Student: What chemical problem does this site on the DUF5675 domain-containing protein pose for a minibinder?

The target sequence is MELTLTRTTKRKGCTLGVLVVDGKEMCDTMEPTWRDLKKERKVKGCTAIPEGRYPVVITLSPKFGKWLPLLLNVPFFEGIRIHAGNLPADTEGCILVGEYNEETRQLECSTLYVRLLKQLIVEAKERGEGVWITVK

The starting binder, 63 residues long, is QRELLLKHLEVVVDIMEEPEKSTKEEAAKAVKELDAVKMPVVIIVDIALNILIDDFGIDYKLN

Co-folded model of the target and the binder:
């Protein structure tokens, strides 16, 4: 299963994107500020993860007490997950998913989209497929 | 409306998470209701619906 996160809008305090699953658009995304880490230093808790292709596994998050997607081998970052959230302040580097509302500038229905994505990953793993995310 | 789509999607996701708690008839109803209100912009819904159709052996063809 191939996930693609395409960043579409880079704002001062957040990065908006679209999550695609096996070529099918699923939802919107929100991350912290995008930075060119070749030219500037990571700002702790305020930096989107680097572009790349990362393995995805479902593990128990001690922080959230839930089984959540985890991105592996992310340079300069530990514990990068896909989880629920509405605002840029709800992430320190993790990928938030949901339905972006232009009027409120918030993600809506984030928990439902995380639940759906989690089930799609579980089904792919049960078919014996690897799960990968490309961030670009 | 989007609100109605999301209500039906949530029922489908509930079933996906704990399929043993639903009958084939309940899953078929959930599939039909979401398929009837889905919009082209929510293409991922077809993947979820096909999972339920296959898991429960539902005799139904998506629109």
């Amino acid at each position: 299963m191939e996930l693609t996160l395409t960043r579409t809008t880079k704002r001062k305090g957040c990065t908006l994107g679209v999550l695609v699953v096996d070529g099918k658009e699923m939802c919107d995304t929100m991350e912290p500020t995008w930075r060119d880490l070749k030219k500037e230093r990571k700002v702790k808790g305020c930096t989107a993860i680097p572009e790349g292709r990362y393995p995805v596994v479902i593990t128990l998050s001690p922080k959230f007490g839930k089984w959540l997607p985890l991105l592996l081998n992310v340079p300069f970052f530990e514990g990068i997950r896909i989880h629920a959230g509405n605002l840029p302040a709800d992430t320190e580097g993790c990928i938030l998913v949901g339905e972006y509302n232009e009027e409120t500038r918030q993600l809506e229905c984030s928990t439902l989209y995380v639940r759906l994505l989690k089930q799609l990953i579980v089904e792919a793993k049960e078919r014996g497929e690897g799960v990968w995310i490309t961030v670009k | 409306q989007r609100e109605l789509l999301l209500k039906h999607l949530e029922v489908v996701v509930d079933i996906m998470e704990e399929p043993e708690k639903s009958t084939k008839e309940e899953a078929a109803k959930a599939v039909k209701e979401l398929d009837a209100v889905k919009m082209p912009v929510v293409i991922i819904v077809d993947i979820a619906l096909n999972i339920l159709i296959d898991d429960f052996g539902i005799d139904y063809k998506l629109n």

Tutor: The site mixes greasy side chains with charges of both signs, so a binder must cover nonpolar surface while accommodating the charged groups nearby. All structures and binding outcomes here come from computation, and none is measured.

The binder's first helix lies against target Leu112, Arg115, Leu116 and Gln119. Its third helix meets target Val21, Lys24 and Met26 on strands, along with the helical Leu120 and Glu123. The starting binder is the current lead, and each mutant is built on whichever design holds that place.

Student: Does predicted binding survive Leu6Pro + Ile47Val intact?

Tutor: No, it is predicted to weaken. In the current lead, binder Leu6 rests on target Cys109 and binder Ile47 on target Lys24, but the mutant has no reliable placement. Proline may disrupt the first helix, and valine shortens a contacting side chain, though their effects cannot be separated.

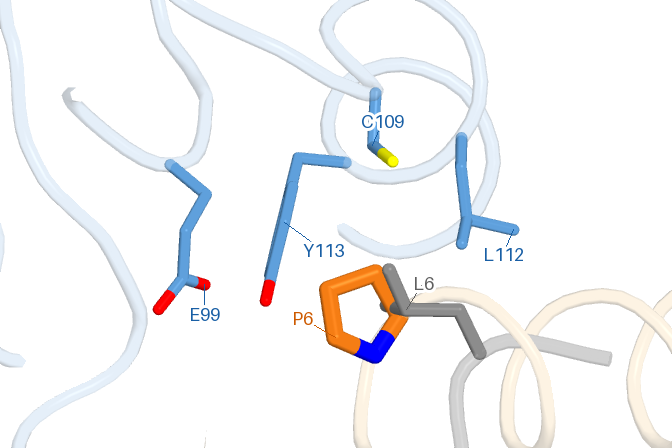
Leu6Pro is shown with the old side chain in gray, the new one in orange, and target Glu99, Cys109, Leu112 and Tyr113 in blue. Here and below, any dashes link polar atoms that lie close in one sampled model; only those that persist from model to model count as bonds in the text.

Student: Is Leu9Phe likely to hurt the interaction with the target?

Tutor: Yes, it is expected to hurt. Binder Leu9, in the first helix, nestles against target Leu112 and Leu116. Phenylalanine is also hydrophobic, but its rigid ring may fit poorly there. That is an inference, since the mutant's docking is uncertain.

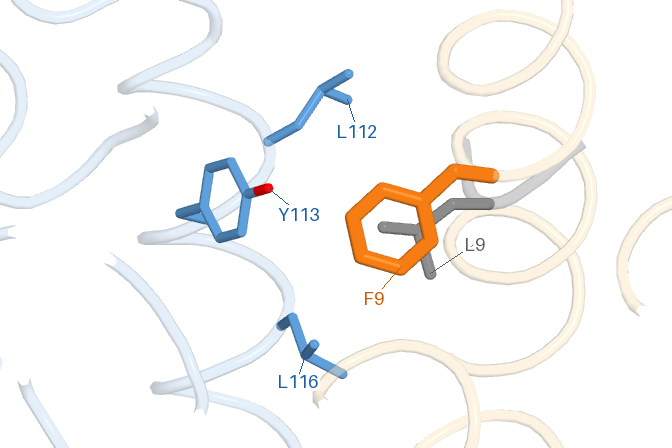
Leu9Phe is shown with target Leu112, Tyr113 and Leu116.

Student: Tell me whether Glu17Phe leaves predicted binding better or worse than the current lead's.

Tutor: Far worse, by prediction. Binder Glu17, further along that helix, forms a salt bridge with target Arg115 and lies against target Gln119. An uncharged ring cannot keep the bridge, which may explain why no dependable complex emerges.

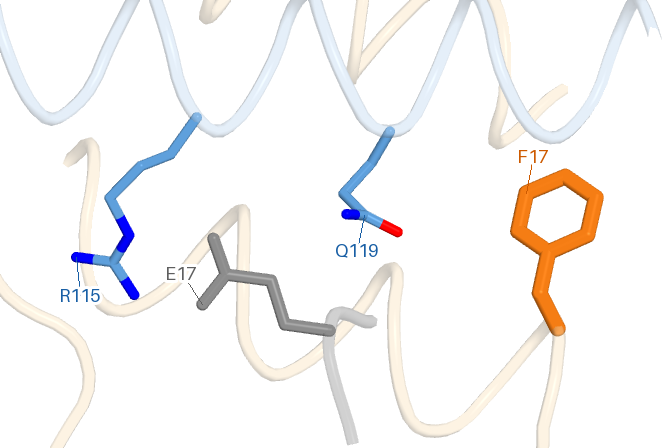
Glu17Phe is overlaid on the earlier design's pose, with target Arg115 and Gln119.

Student: Does modelled binding survive Glu17Tyr intact?

Tutor: No, modelled binding weakens greatly. Tyrosine adds a hydroxyl to the ring but still offers target Arg115 no negative charge, and the binder's position is again unresolved. Polarity alone seems a poor substitute for the carboxylate.

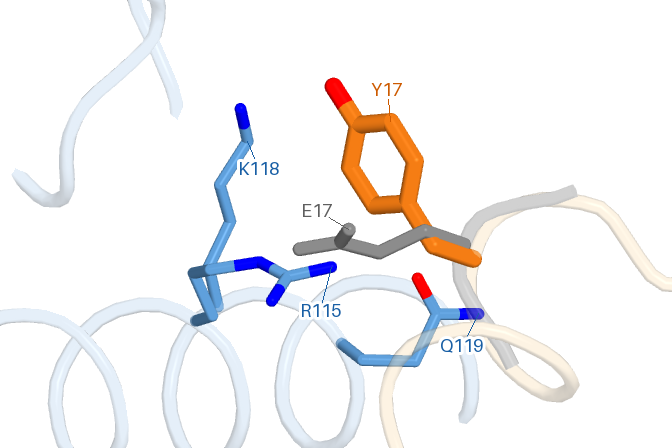
Glu17Tyr is shown with target Arg115, Lys118 and Gln119.

Student: Is Leu9Tyr + Ile51Phe likely to hurt the interaction?

Tutor: Yes, the predicted loss is large. Rings replace binder Leu9, against target Leu112 and Leu116, and binder Ile51, in the third helix against target Glu123. The new contacts cannot be assigned with confidence. Crowding at position 9 would agree with Leu9Phe, but either replacement could contribute.

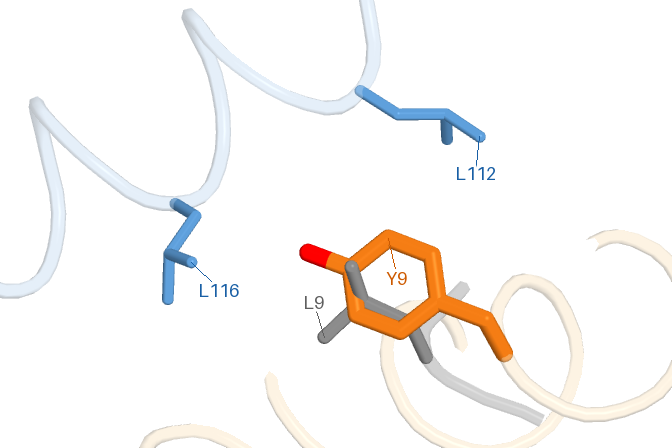
Leu9Tyr is shown with target Leu112 and Leu116.

Student: Tell me whether Glu10Gln + Glu17Tyr should bind better or worse than the current lead.

Tutor: Much worse, as computed. Binder Glu10 and Glu17 both pair with target Arg115, and this mutant removes their charges and finds no convincing orientation. Glu17Tyr is very damaging alone, so the result says little about Glu10Gln.

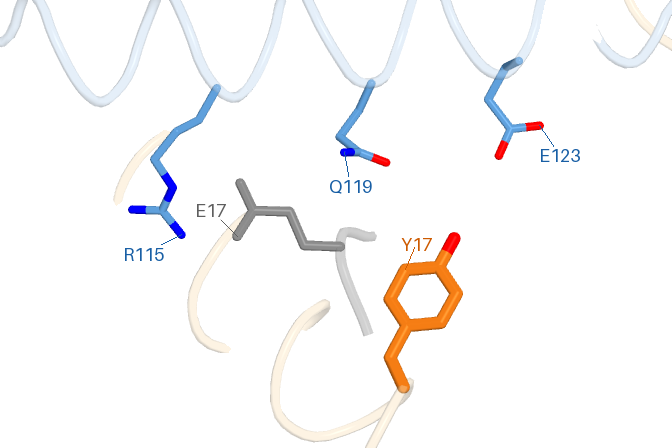
Glu17Tyr is overlaid on the earlier design's pose, with target Arg115, Gln119 and Glu123.

Student: Does predicted binding survive Ile47Asp intact?

Tutor: No, it is predicted to fall sharply. Binder Ile47, in the third helix, leans on target Lys24. Aspartate could in principle pair with that lysine, but no trustworthy arrangement appears. Losing nonpolar surface while adding charge to an already acidic binder may cost too much in this sequence.

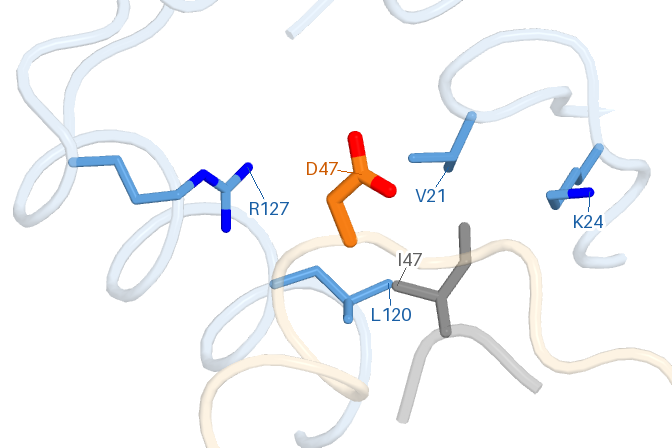
Ile47Asp is overlaid on the earlier design's pose, with target Val21, Lys24, Leu120 and Arg127.

Student: Is Ile47Thr likely to hurt the interaction?

Tutor: No, the predicted interaction stays about the same. Threonine exchanges isoleucine's packing against target Lys24 for a hydrogen bond to it, plausibly an even trade. The starting binder remains the current lead.

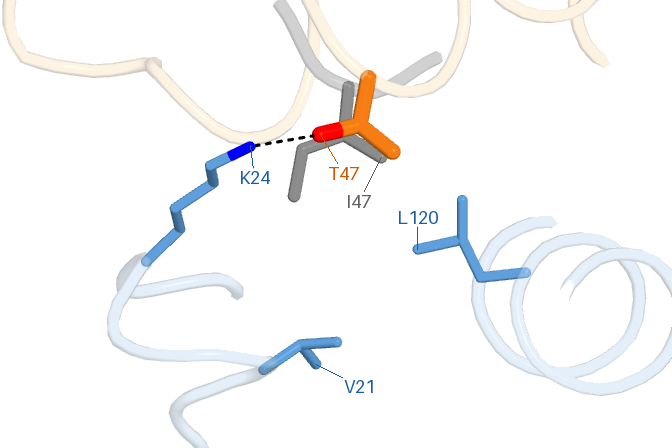
Ile47Thr is shown with target Val21, Lys24 and Leu120.

Student: Tell me whether Val41Gly + Asp55Lys leaves predicted binding better or worse.

Tutor: Better in the prediction, and both replacements enter the current lead. Binder Asp55, in the third helix, holds a negative charge near target Glu123, whereas lysine forms a salt bridge with it. Binder position 41 lies in a loop, without lasting target contact before or after. Turning repulsion into attraction is a plausible cause, although glycine could also help by altering the loop.

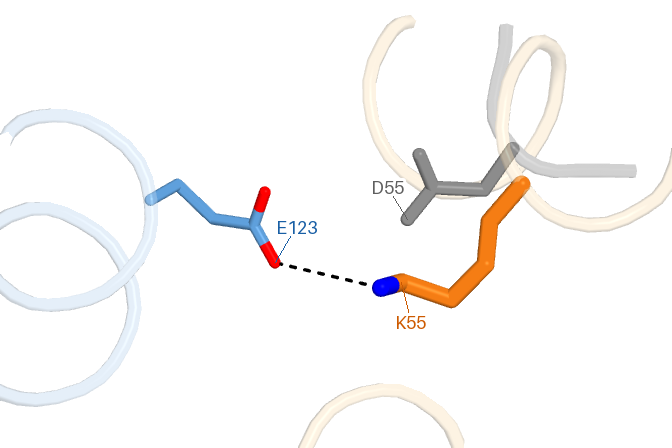
Asp55Lys is shown with target Glu123.

Student: Does computed binding survive Glu10Gln alone?

Tutor: No, computed binding weakens. Glutamine, similar in size to glutamate, still touches target Leu112 but loses the salt bridge to target Arg115. That points to the charge as the useful feature.

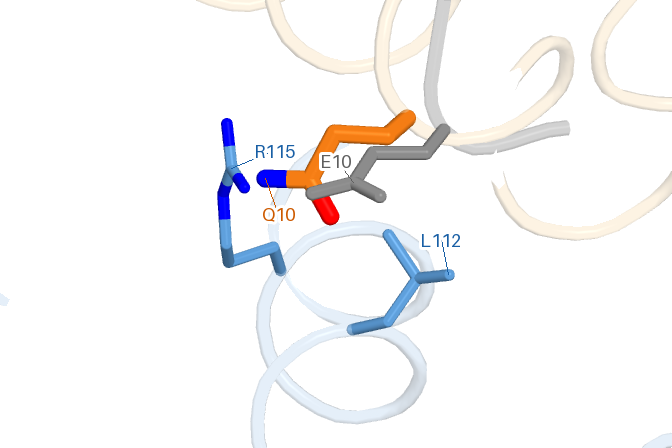
Glu10Gln is shown with target Leu112 and Arg115.

Student: Is Ile47Asp likely to hurt the interaction in the current lead?

Tutor: No, here it is predicted to help, and it is kept. Binder Asp47 preserves the contact with target Lys24 and adds a salt bridge to it, despite lying near the like-charged target Asp22.

The same replacement fares very badly in the starting binder, and the only difference is Val41Gly + Asp55Lys. Perhaps binder Lys55 offsets the added charge or steadies the third helix enough for the pairing to form. A replacement's value can depend on the surrounding sequence.

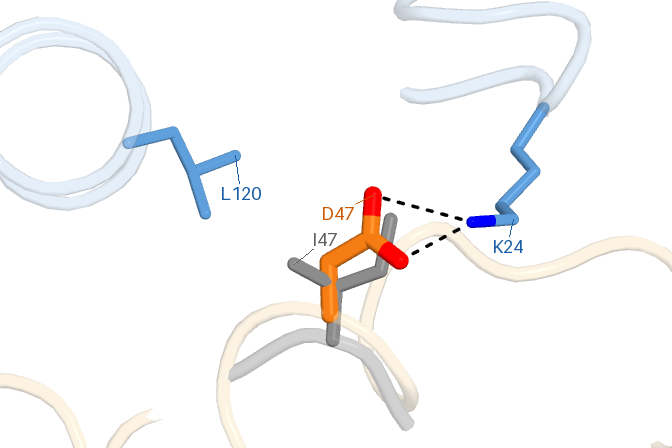
Ile47Asp is shown with target Lys24 and Leu120.

Student: Tell me whether Leu5Phe should bind better or worse than the current lead.

Tutor: Better, as modelled, so it is carried forward. Binder Leu5, in the first helix, has no persistent target contact, and phenylalanine only grazes target Tyr113. So faint a contact does not really explain the gain.

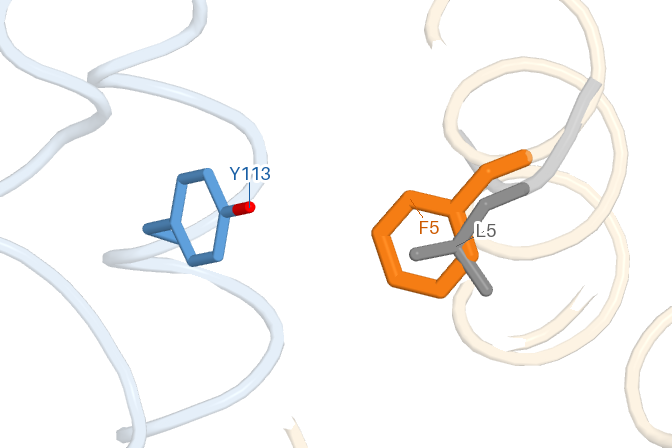
Leu5Phe is shown with target Tyr113.

Student: Does predicted binding survive Leu6Tyr intact?

Tutor: Yes, and it is predicted to improve, making this the current lead. Binder Leu6 reaches only target Cys109. Tyrosine keeps that contact, spreads across target Glu99, Leu112 and Tyr113, and hydrogen bonds to Glu99 and Tyr113. A broad ring with a polar tip appears to suit this partly greasy, partly polar patch.

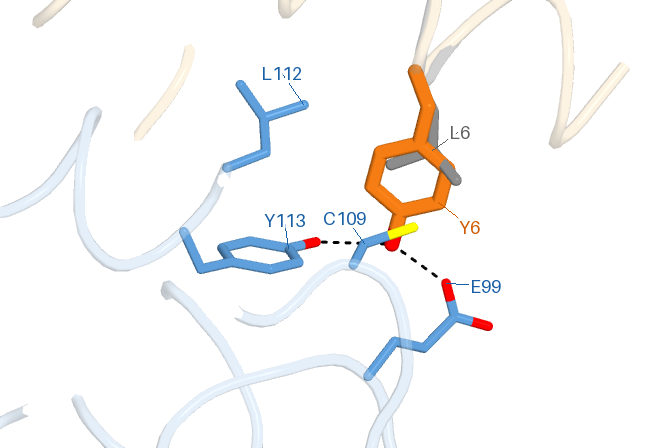
Leu6Tyr is shown with target Glu99, Cys109, Leu112 and Tyr113.

Student: Is Tyr6Phe likely to hurt the interaction?

Tutor: Yes, weaker binding is expected, so tyrosine stays. Phenylalanine touches the same target residues, but without the hydroxyl it loses the hydrogen bonds to target Glu99 and Tyr113. Elsewhere, a backbone hydrogen bond between binder Ile43 and target Glu25 also disappears. The hydroxyl may therefore help seat the whole binder.

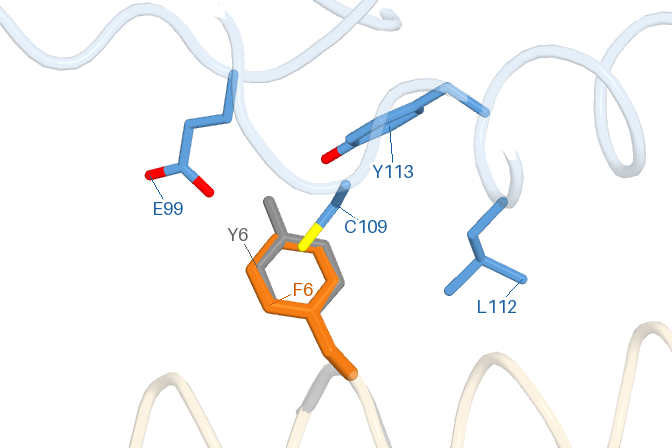
Tyr6Phe is shown with target Glu99, Cys109, Leu112 and Tyr113.

Student: Tell me whether Arg2Val + Glu17Ile leaves predicted binding better or worse.

Tutor: The prediction is far worse. Binder Arg2, early in the first helix, forms salt bridges with target Glu99 and Glu108, while valine merely brushes Glu99. Binder Ile17 still meets target Gln119 but gives up the bridge to target Arg115. Losing charge pairs at both ends of the helix probably explains the drop, though neither replacement's share is known.

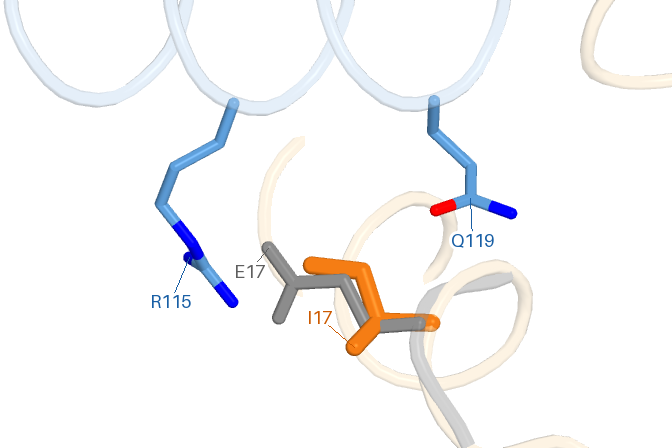
Glu17Ile is shown with target Arg115 and Gln119.

Student: Does modelled binding survive Ile44Met intact?

Tutor: No, modelled binding weakens. Binder Ile44, in the third helix, fits among target Val21, Lys24, Met26 and Leu120, and its backbone hydrogen bonds to that of target Glu25. Methionine retains that bond and the contacts with target Met26 and Leu120, but loses Val21 and Lys24. Branched isoleucine seems to fill this space better than a flexible, unbranched chain.

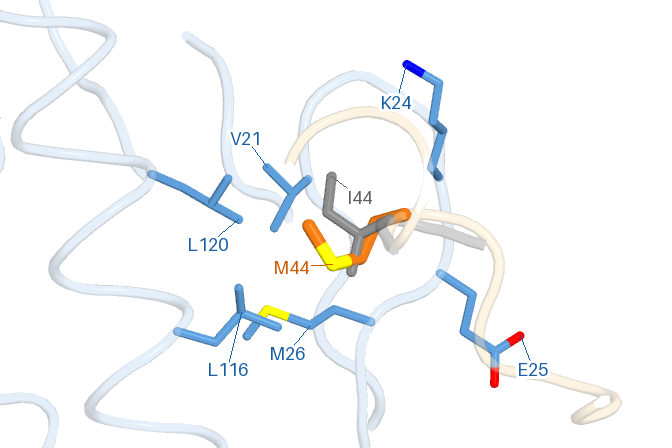
Ile44Met is shown with target Val21, Lys24, Glu25, Met26, Leu116 and Leu120.

Student: Which design is best overall?

Tutor: The one carrying Leu5Phe + Leu6Tyr + Val41Gly + Ile47Asp + Asp55Lys. It is predicted to bind far better than the starting binder, with a confidently modelled interface.

Its sequence is QRELFYKHLEVVVDIMEEPEKSTKEEAAKAVKELDAVKMPGVIIVDDALNILIDKFGIDYKLN

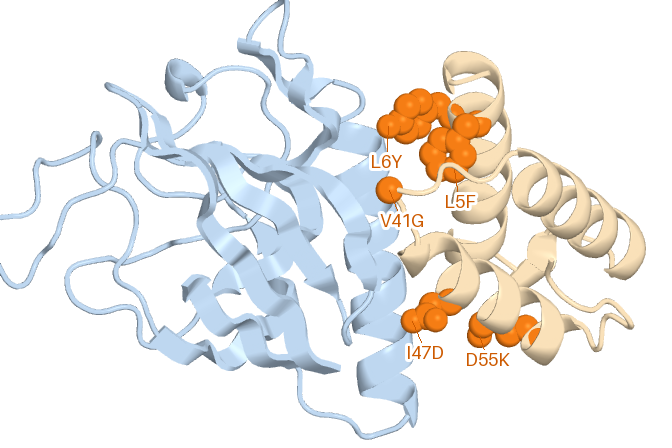
The final complex shows the target in pale blue and the binder in pale orange, with side chains that differ from the start as orange spheres.

Student: What does this target want from a binder?

Tutor: The predictions favor closely fitting nonpolar side chains surrounded by complementary charges. On the binder's first helix, that means Arg2 facing target Glu99 and Glu108, and the acidic Glu10, Asp14 and Glu17 around target Arg115. Binder position 6 does best with tyrosine, which supplies both packing and hydrogen bonds, while binder Leu9 and Val13 cover the target's leucine patch. The case for binder Val13 and Asp14 rests on contacts alone, and binder Phe5 is favored for unclear reasons.

On the binder's third helix, the predictions favor branched Ile44 against the target's hydrophobic residues, with backbone hydrogen bonds from binder positions 43 and 44 to target Glu25. They also favor binder Lys55 opposite target Glu123, together with Gly41 in the binder's loop, and, once those are present, binder Asp47 opposite target Lys24.

They disfavor neutralizing the acids at binder positions 10 and 17, putting a ring at position 9, removing the hydroxyl at position 6, and using methionine at position 44. Proline within the first helix is probably best avoided too.